Changing an antibody Fv against bacterial holo-[acyl-carrier-protein] synthase

Target sequence: MAMKFIGIGNDIVEIERISKAIGKNGFKERVFTSKEIAQIQEKGDKAESYAGRFSAKEAISKALGTGVRGFNLVDIEILNNSLGKPEVTLKGNLENKNDRFIVDISISHCKEYATAVAIIMEREVK

Starting Fv: VH: QVQLVQSGAEVKKPGASVKVSCKASGYTFTRYSINWVRQATGQGLEWMGWIYPGDGSTGYAQKFQGRVTMTRNTSISTAYMELSSLRSEDTAVYYCARLYNFYSDDDGDYWGQGTTVTVSS VL: QSVLTQPPSVSAAPGQKVTISCSGSSSNSGILLVSWYQQLPGTAPKLLIYDDDDRPSGIPDRFSGSKSGTSATLGITGLQTGDEADYYCGTYLNFVFGPRVFGGGTKLTVL

Modelled complex:
Amino acid sequence: MAMKFIGIGNDIVEIERISKAIGKNGFKERVFTSKEIAQIQEKGDKAESYAGRFSAKEAISKALGTGVRGFNLVDIEILNNSLGKPEVTLKGNLENKNDRFIVDISISHCKEYATAVAIIMEREVK
Amino acid sequence: QVQLVQSGAEVKKPGASVKVSCKASGYTFTRYSINWVRQATGQGLEWMGWIYPGDGSTGYAQKFQGRVTMTRNTSISTAYMELSSLRSEDTAVYYCARLYNFYSDDDGDYWGQGTTVTVSS
Amino acid sequence: QSVLTQPPSVSAAPGQKVTISCSGSSSNSGILLVSWYQQLPGTAPKLLIYDDDDRPSGIPDRFSGSKSGTSATLGITGLQTGDEADYYCGTYLNFVFGPRVFGGGTKLTVL
Repeated sequence: MAMKFIGIGNDIVEIERISKAIGKNGFKERVFTSKEIAQIQEKGDKAESYAGRFSAKEAISKALGTGVRGFNLVDIEILNNSLGKPEVTLKGNLENKNDRFIVDISISHCKEYATAVAIIMEREVK
Repeated sequence: QVQLVQSGAEVKKPGASVKVSCKASGYTFTRYSINWVRQATGQGLEWMGWIYPGDGSTGYAQKFQGRVTMTRNTSISTAYMELSSLRSEDTAVYYCARLYNFYSDDDGDYWGQGTTVTVSS
Repeated sequence: QSVLTQPPSVSAAPGQKVTISCSGSSSNSGILLVSWYQQLPGTAPKLLIYDDDDRPSGIPDRFSGSKSGTSATLGITGLQTGDEADYYCGTYLNFVFGPRVFGGGTKLTVL
């Protein structure tokens, strides 16, 4: 099984910054998909949940590197599965990478901060 | 007090290169990106790229890819922007700036005084 | 080369209010967070507003920002002759490694 390492990224953000940002007109909907928003709202609409996904999207962006451009944060969808594990789906301008890339993330938060790490591998290079 | 001081005005011929310096003081140079922005006479602001002095990584605007090189010397807290293959359209004021960004713990925005580069035959 | 559109000029009398608009292009899914800059003649730009509507320390509250959809607005009340300047909006295309984008600028004349 041949796997090519693409990159690793991490990010940390103040939860209060995200709490303020999602209250600004249009920000929430341009960063988060409607499915992400619905899932977070179902779990209490907490700022740390938005901050965690924001950090994960930024970590994924860093892992993709400076050579991948022309996408928006909403093109990265992060939804918890039935076991509570976050899973990444690439959409929009990134959709053509969905079958080639394996994206794995981990998200944590404490009282004031949320953080995430992302690792991207590419399935078999021809 | 955060301060960015740039090198003096330059006059160049078409085809030459120019290297503008930007000396930072009043903050930890390696912790904040330096952006380069230019402005031709009577025109708007044009972003050229950034350098992160901590590791030297850069990101260039597509228009300047292949002609611009951004470097730094961390021992003297100085960033550099070099633009090659100059044309008359490159006549502008070139600014270095530590621009506000979402991750900053500082709501400040800091610009150098500008460096006039004139390209004429 | 800019995806942010501003009116080229606006004018108003001293003491009045003026607004300056900044509209994003749909090609980049709009604007995330907007900054506003003032550039007085012969000087470097100065940040007036960041994150759509927040003011840096030292910026008087007669400068305000707002955003609705893909359109942002800078408001200036109590106009003074010293406010005569060029005003630019700016934004990110994304927060990591993304290019900075500036609007074309708006010249404010105080009559």

The site on the synthase has an acidic patch (Asp11, Glu58), a hydrophobic stretch (Val13, Phe27, Phe54, Leu73) and several basic residues (Arg17, Lys20, Lys24, Arg30, Lys62). All structures and binding effects here are computed predictions, not measurements.

Antibody residues are marked VH or VL and numbered sequentially along each chain; unmarked residues are the target's. Each mutant is built on the best design so far, called the reference, and its changes are kept only if it ranks higher.

1. This mutant has phenylalanine in place of VH Tyr103, which hydrogen-bonds to Asp11, and valine in place of VL Phe95, which lies against Phe27, Phe54, Glu58 and Leu73. The way I see it, the pair is a large predicted loss for binding. No reliable pose emerges; losing the hydroxyl, the hydrophobic bulk or both could be responsible.

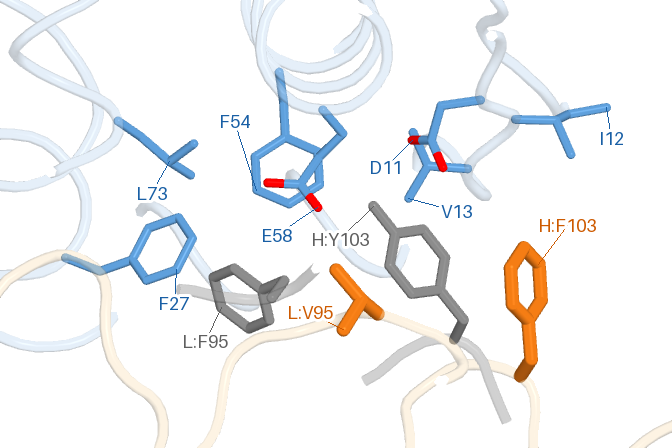
VH Phe103 and VL Val95 overlaid on the reference pose near Asp11 and Phe27, with old side chains gray, new ones orange and target residues blue. In every panel, a dashed line is a polar contact in that particular model; the discussion ignores those that don't recur across predictions.

2. Tyrosine goes in place of VH Asn101, which has no stable contact, and lysine in place of VH Tyr103, beside Asp11 and Val13. Relative to the reference, the changes are predicted to favor complex formation, so this becomes the reference. The lysine forms salt bridges with Asp11 and Glu58, despite nearby Lys62, while the new tyrosine only grazes the target. Charge pairing is the likely reason, though neither change is tested alone.

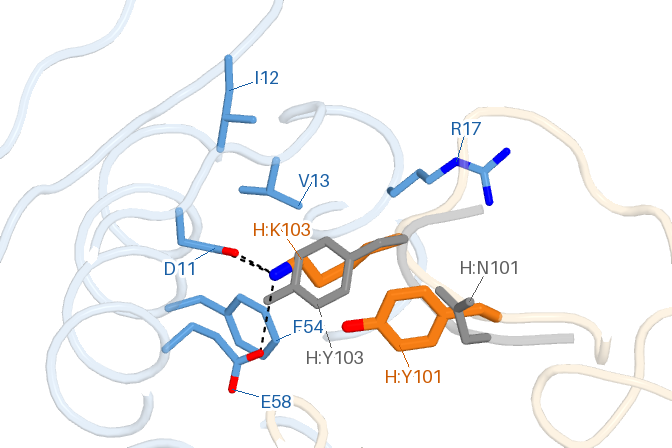
VH Lys103 and VH Tyr101 with Asp11, Arg17 and Glu58.

3. Arginine replaces VH Lys103 at the acidic patch, and proline replaces VH Asp107, a salt-bridge partner of Arg17. If tested, this mutant is expected to come out far behind the reference. The arginine reaches Asp11 and the Ile12 backbone, but the bridges to Glu58 and Arg17 are gone. Proline may also distort CDR-H3.

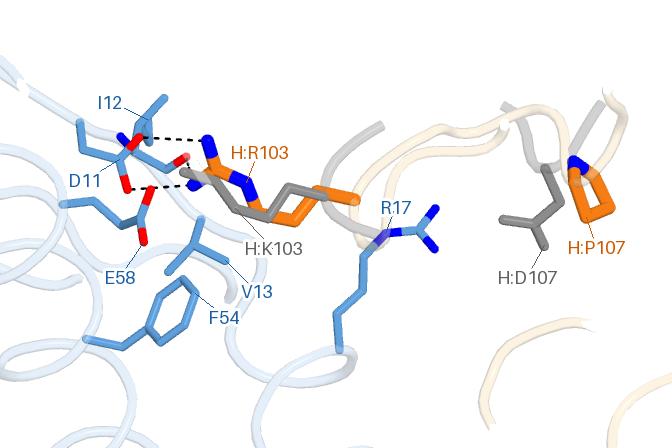
VH Arg103 and VH Pro107 with Asp11, Ile12 and Arg17.

4. Here we have proline in place of VH Asp105 (grazing Arg17), leucine in place of VL Phe95 (on Phe27, Phe54 and Leu73) and alanine in place of VL Phe97 (on Gly65 and Thr66). The set is a large computed loss for binding. Leucine keeps the same partners, but the Fv shifts and VH Lys103 loses Glu58, perhaps because the loops change shape.

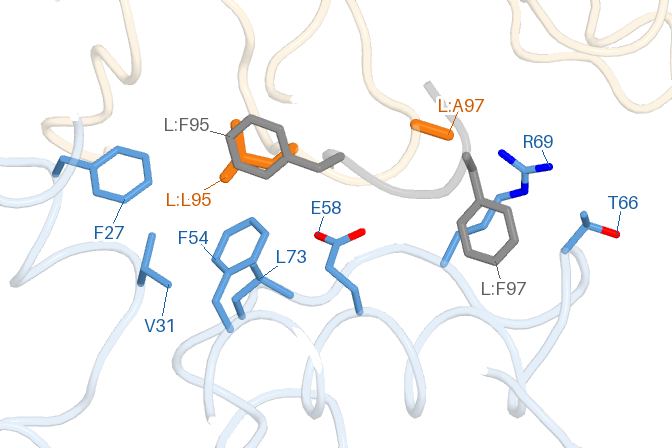
VL Leu95 and VL Ala97 with Phe27, Arg69 and Leu73.

5. Glutamate replaces VH Asp105, at the edge of Arg17, and serine replaces VL Phe97, which rests on Gly65 and Thr66. As I read the prediction, this is a loss for binding. Glutamate still only brushes Arg17 and serine finds no lasting partner, so I suspect the missing ring.

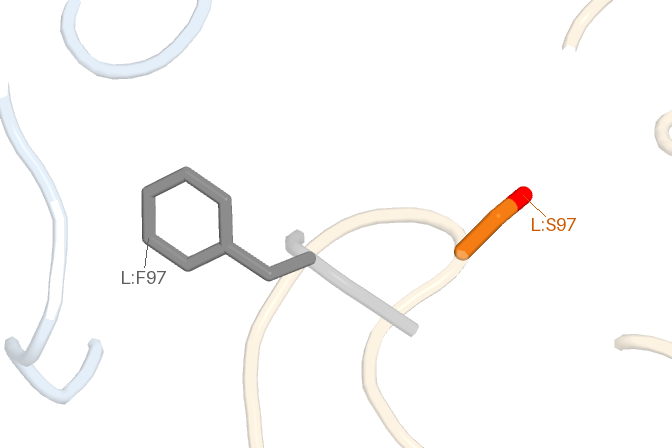
VL Ser97, with the reference overlaid on the new pose and no target residue close enough to draw.

6. Threonine goes in place of VL Ser29 (backbone bonded to Arg30), proline in place of VL Val96 (on Glu58, Ser61 and Lys62) and valine in place of VL Phe97 (on Gly65 and Thr66). Against the reference, the modelled changes seem to disfavor complex formation. Proline meets Leu73, valine meets Arg69 and threonine sits idle. The pose moves, separating VH Lys103 from Glu58 and Phe54, which may outweigh the new contacts.

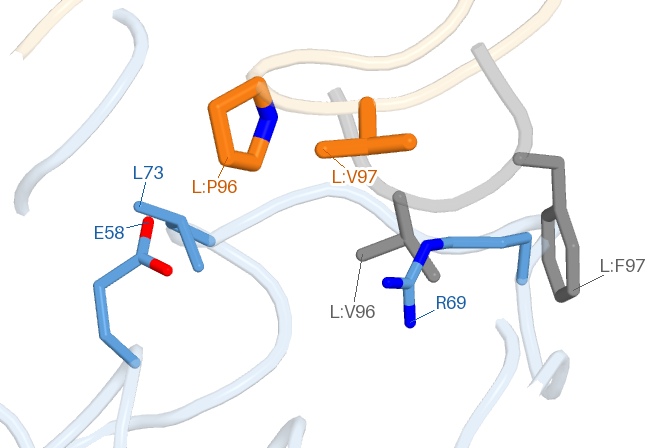
VL Pro96 and VL Val97 near Arg69 and Leu73, with the reference overlaid on the new pose.

7. Glutamate replaces VL Ser29 (bonded to Arg30), tryptophan replaces VL Asp54 (paired with Lys20 and Lys24) and leucine replaces VL Asn94 (grazing Phe71). In a test, the mutant is predicted to finish well behind the reference. Tryptophan lies along Glu16, Arg17 and Lys20, and leucine reaches Phe27, but the Fv moves and VH Lys103 loses Asp11. The added packing apparently cannot repay the lost charge pairs.

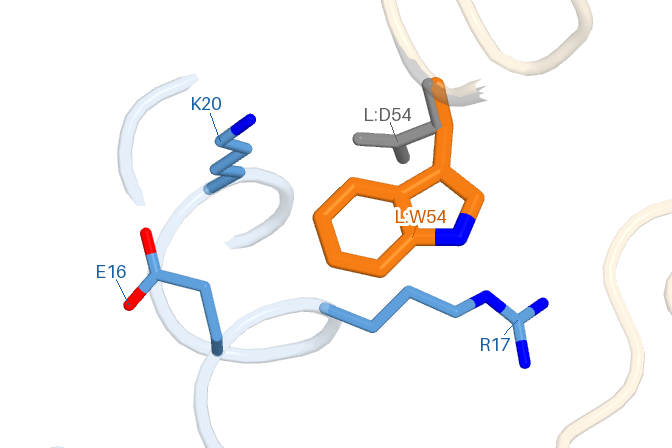
VL Trp54 with Glu16, Arg17 and Lys20, the reference overlaid on the new pose.

8. This mutant has isoleucine in place of VH Tyr101, which skims Arg17 and Glu58, and methionine in place of VL Leu32, which leans on Arg30. The pair is a large predicted loss for binding. Neither new residue holds a contact, and neighboring backbone hydrogen bonds to Arg17 and Arg30 vanish, suggesting that the old residues help position their loops.

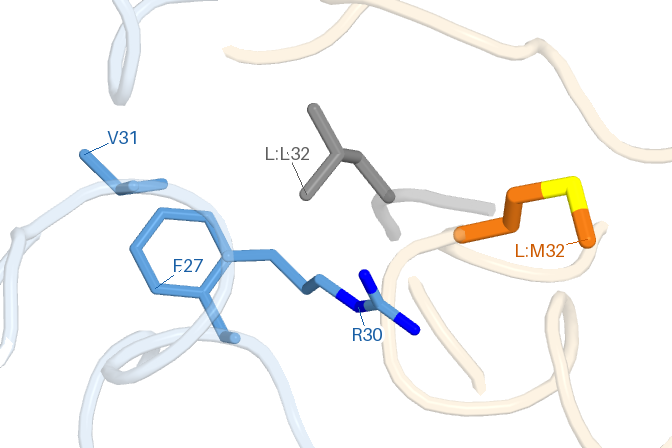
VL Met32 with Phe27, Arg30 and Val31.

9. Aspartate replaces VL Leu32 (on Arg30), tryptophan replaces VL Leu33 (on Lys24 and Phe27) and threonine replaces VL Asp52 (grazing Lys24 and Asn25). To my eye, the prediction is a heavy loss for binding. Aspartate sits by Asn25 and Gly26 without pairing with Arg30, while tryptophan covers Phe27 and Arg30. VL framework hydrogen bonds to Asn25 disappear, possibly through crowding.

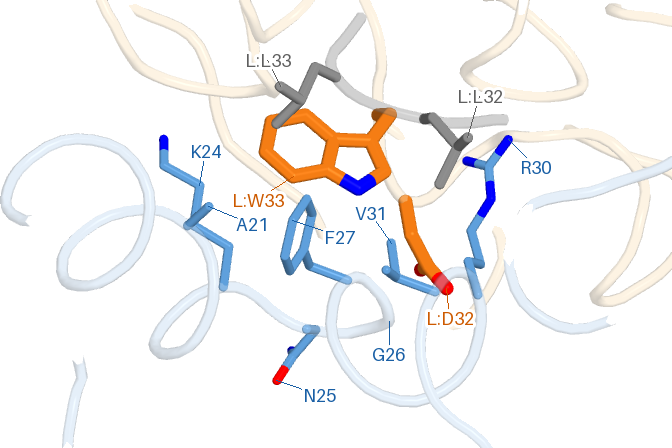
VL Trp33 and VL Asp32 with Asn25, Phe27 and Arg30.

10. Histidine goes in place of VH Lys103 (bridging Asp11 and Glu58), phenylalanine in place of VL Leu33 (on Lys24 and Phe27) and valine in place of VL Pro99 (no stable contact). Relative to the reference, these are computed to strongly disfavor complex formation. Histidine hydrogen-bonds to Glu58 but, being mostly neutral, probably substitutes poorly for lysine. Phenylalanine keeps only Phe27.

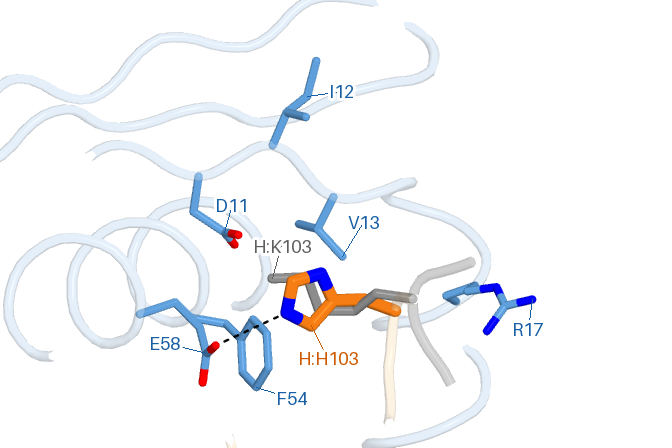
VH His103 with Asp11, Phe54 and Glu58.

11. Arginine replaces VH Lys103 (at the acidic patch), tyrosine replaces VL Leu33 (on Lys24 and Phe27) and glycine replaces VL Phe97 (on Gly65 and Thr66). If tested, this combination is expected to land far behind the reference. The pose is too uncertain for contacts to explain why.

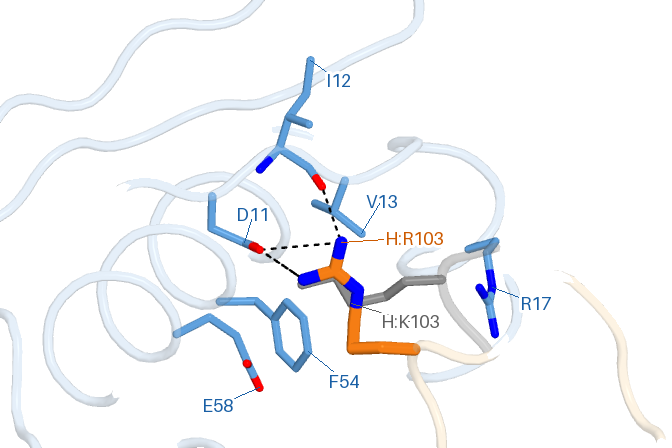
VH Arg103 with Asp11, Val13 and Glu58.

12. Aspartate goes in place of VH Phe102, which nestles against Arg17, Ile18, Ala21 and Phe54. Tryptophans replace VH Ser104 (backbone bonded to Arg17) and VL Asn28 (grazing Arg30). Together they are a large modelled loss for binding. No dependable pose results, though putting a charge into a largely hydrophobic spot is a plausible cost.

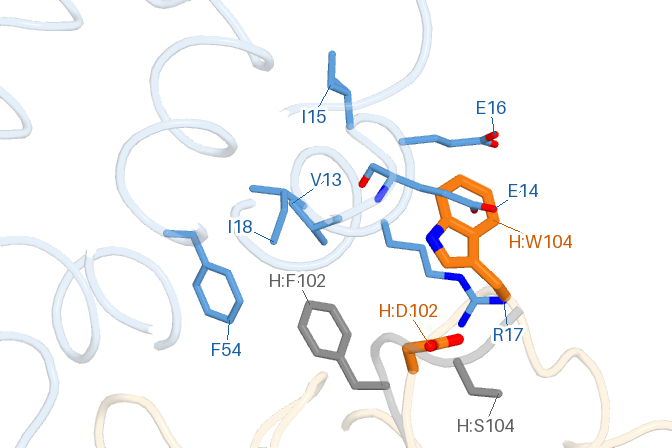
VH Trp104 and VH Asp102 overlaid on the reference pose near Arg17, Ile18 and Phe54.

13. Phenylalanine replaces VL Leu32, which touches Arg30, and leucine replaces VL Phe97, which touches Gly65 and Thr66. The way I see it, this is a predicted loss for binding. The new ring adds Phe27, but leucine merely brushes Gly67 and Val68. The Fv shifts and VH Lys103 parts from Glu58, which may cancel any benefit.

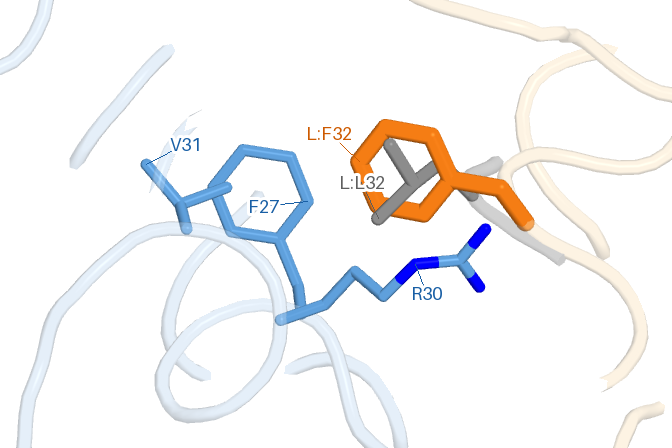
VL Phe32 with Phe27, Arg30 and Val31.

14. Valine goes in place of VL Gly30, which grazes Arg30, while aspartate replaces VH Ser33 and leucine replaces VL Gly98, neither in steady contact. Compared with the reference, the changes are predicted to disfavor complex formation. Only valine engages the target, at Arg30, and VL Ser29 loses its backbone bond there. Either glycine may provide flexibility its loop needs.

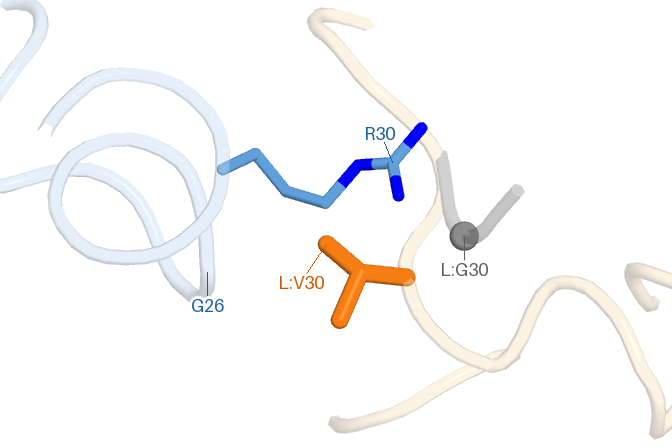
VL Val30 near Gly26 and Arg30, with the reference overlaid on the new pose.

15. Arginine replaces VH Lys103 (bridging Asp11 and Glu58), and leucines replace VL Ile31 (no stable contact) and VL Phe95 (on Phe27, Phe54 and Leu73). If tested, this mutant is expected to come out ahead, and it becomes the reference. Arginine keeps the salt bridges and hydrogen-bonds to the Ile12 backbone, with no close approach to Lys62. VL Leu95 holds Phe27 and Leu73, VL Leu31 skims Asn25 and Arg30, and VL Gly30 takes over the backbone bond to Arg30. Arginine's broad guanidinium group probably suits the patch, but mutants 3 and 11 suggest that the accompanying changes matter.

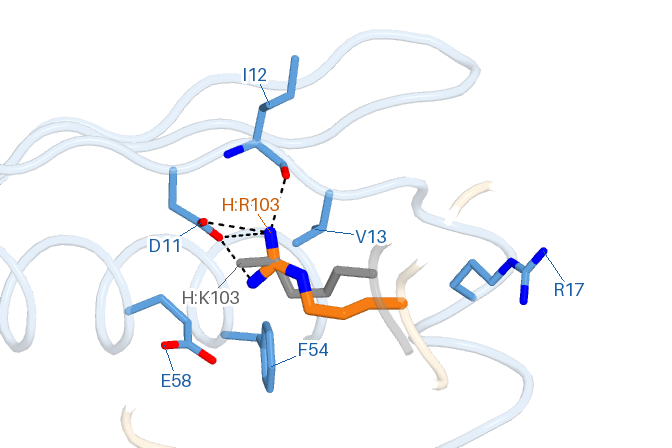
VH Arg103 with Asp11, Ile12 and Glu58.

16. Lysine returns in place of VH Arg103 (bonded to Asp11, Ile12 and Glu58) and phenylalanine in place of VL Leu95 (on Phe27 and Leu73), while valine replaces VL Gly30 (bonded to Arg30). The set is a computed loss for binding. The salt bridges survive and phenylalanine regains Phe54, so the missing hydrogen bonds to Ile12 and Arg30 are likelier causes.

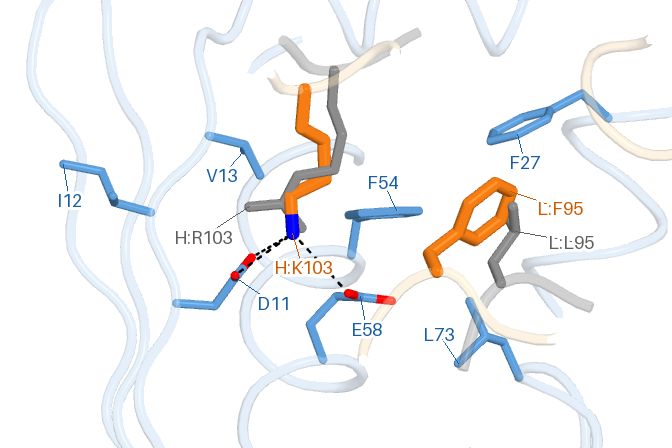
VH Lys103 and VL Phe95 with Asp11, Phe27 and Glu58.

17. Glutamates replace VH Asp106 (grazing Arg17) and VL Asp52 (grazing Lys24 and Asn25), and isoleucine replaces VL Leu31 (skimming Asn25 and Arg30). Relative to the reference, these are predicted to strongly disfavor complex formation. VL Glu52 meets Lys24, but VL Gly30 loses its bond to Arg30, VH Phe102 leaves Ala21, and VH Arg103 sits near the like-charged Lys62. Those indirect effects only partly explain so large a drop.

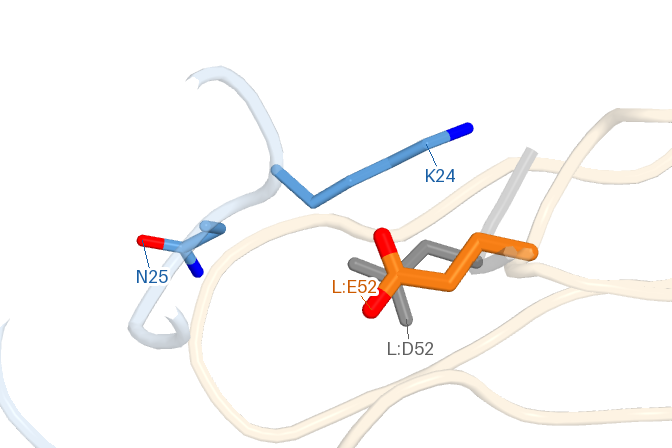
VL Glu52 with Lys24 and Asn25.

The best design is mutant 15, predicted to bind far better than the start. It carries VH Tyr101, VH Arg103, VL Leu31 and VL Leu95.

Final Fv: VH: QVQLVQSGAEVKKPGASVKVSCKASGYTFTRYSINWVRQATGQGLEWMGWIYPGDGSTGYAQKFQGRVTMTRNTSISTAYMELSSLRSEDTAVYYCARLYYFRSDDDGDYWGQGTTVTVSS VL: QSVLTQPPSVSAAPGQKVTISCSGSSSNSGLLLVSWYQQLPGTAPKLLIYDDDDRPSGIPDRFSGSKSGTSATLGITGLQTGDEADYYCGTYLNLVFGPRVFGGGTKLTVL

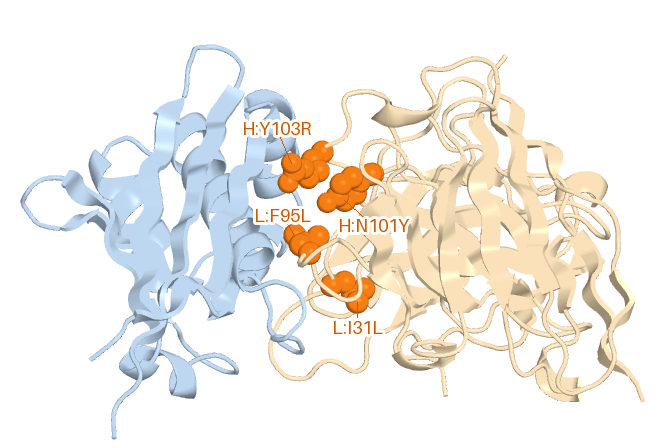
The final complex, with the target pale blue, the Fv pale orange and side chains that differ from the start as orange spheres.

The predictions favor a positive side chain at VH 103 that reaches both Asp11 and Glu58, with arginine adding the Ile12 backbone. They favor hydrophobic residues over Phe27, Phe54 and Leu73: phenylalanine at VH 102, leucine at VL 32, 33 and 95, and valine at VL 96. Acidic groups suit the basic residues, with VH Asp107 facing Arg17, VL Asp53 facing Lys24, and VL Asp54 facing Lys20 and Lys24.

They also favor keeping VL Gly30, VL Phe97 and the backbone hydrogen bonds to Arg17, Asn25 and Arg30. They disfavor new prolines in the CDR3 loops, aromatics at VL 32 or 33, and trading salt bridges for bulk. Every mutant combines changes, so each of these preferences remains an inference.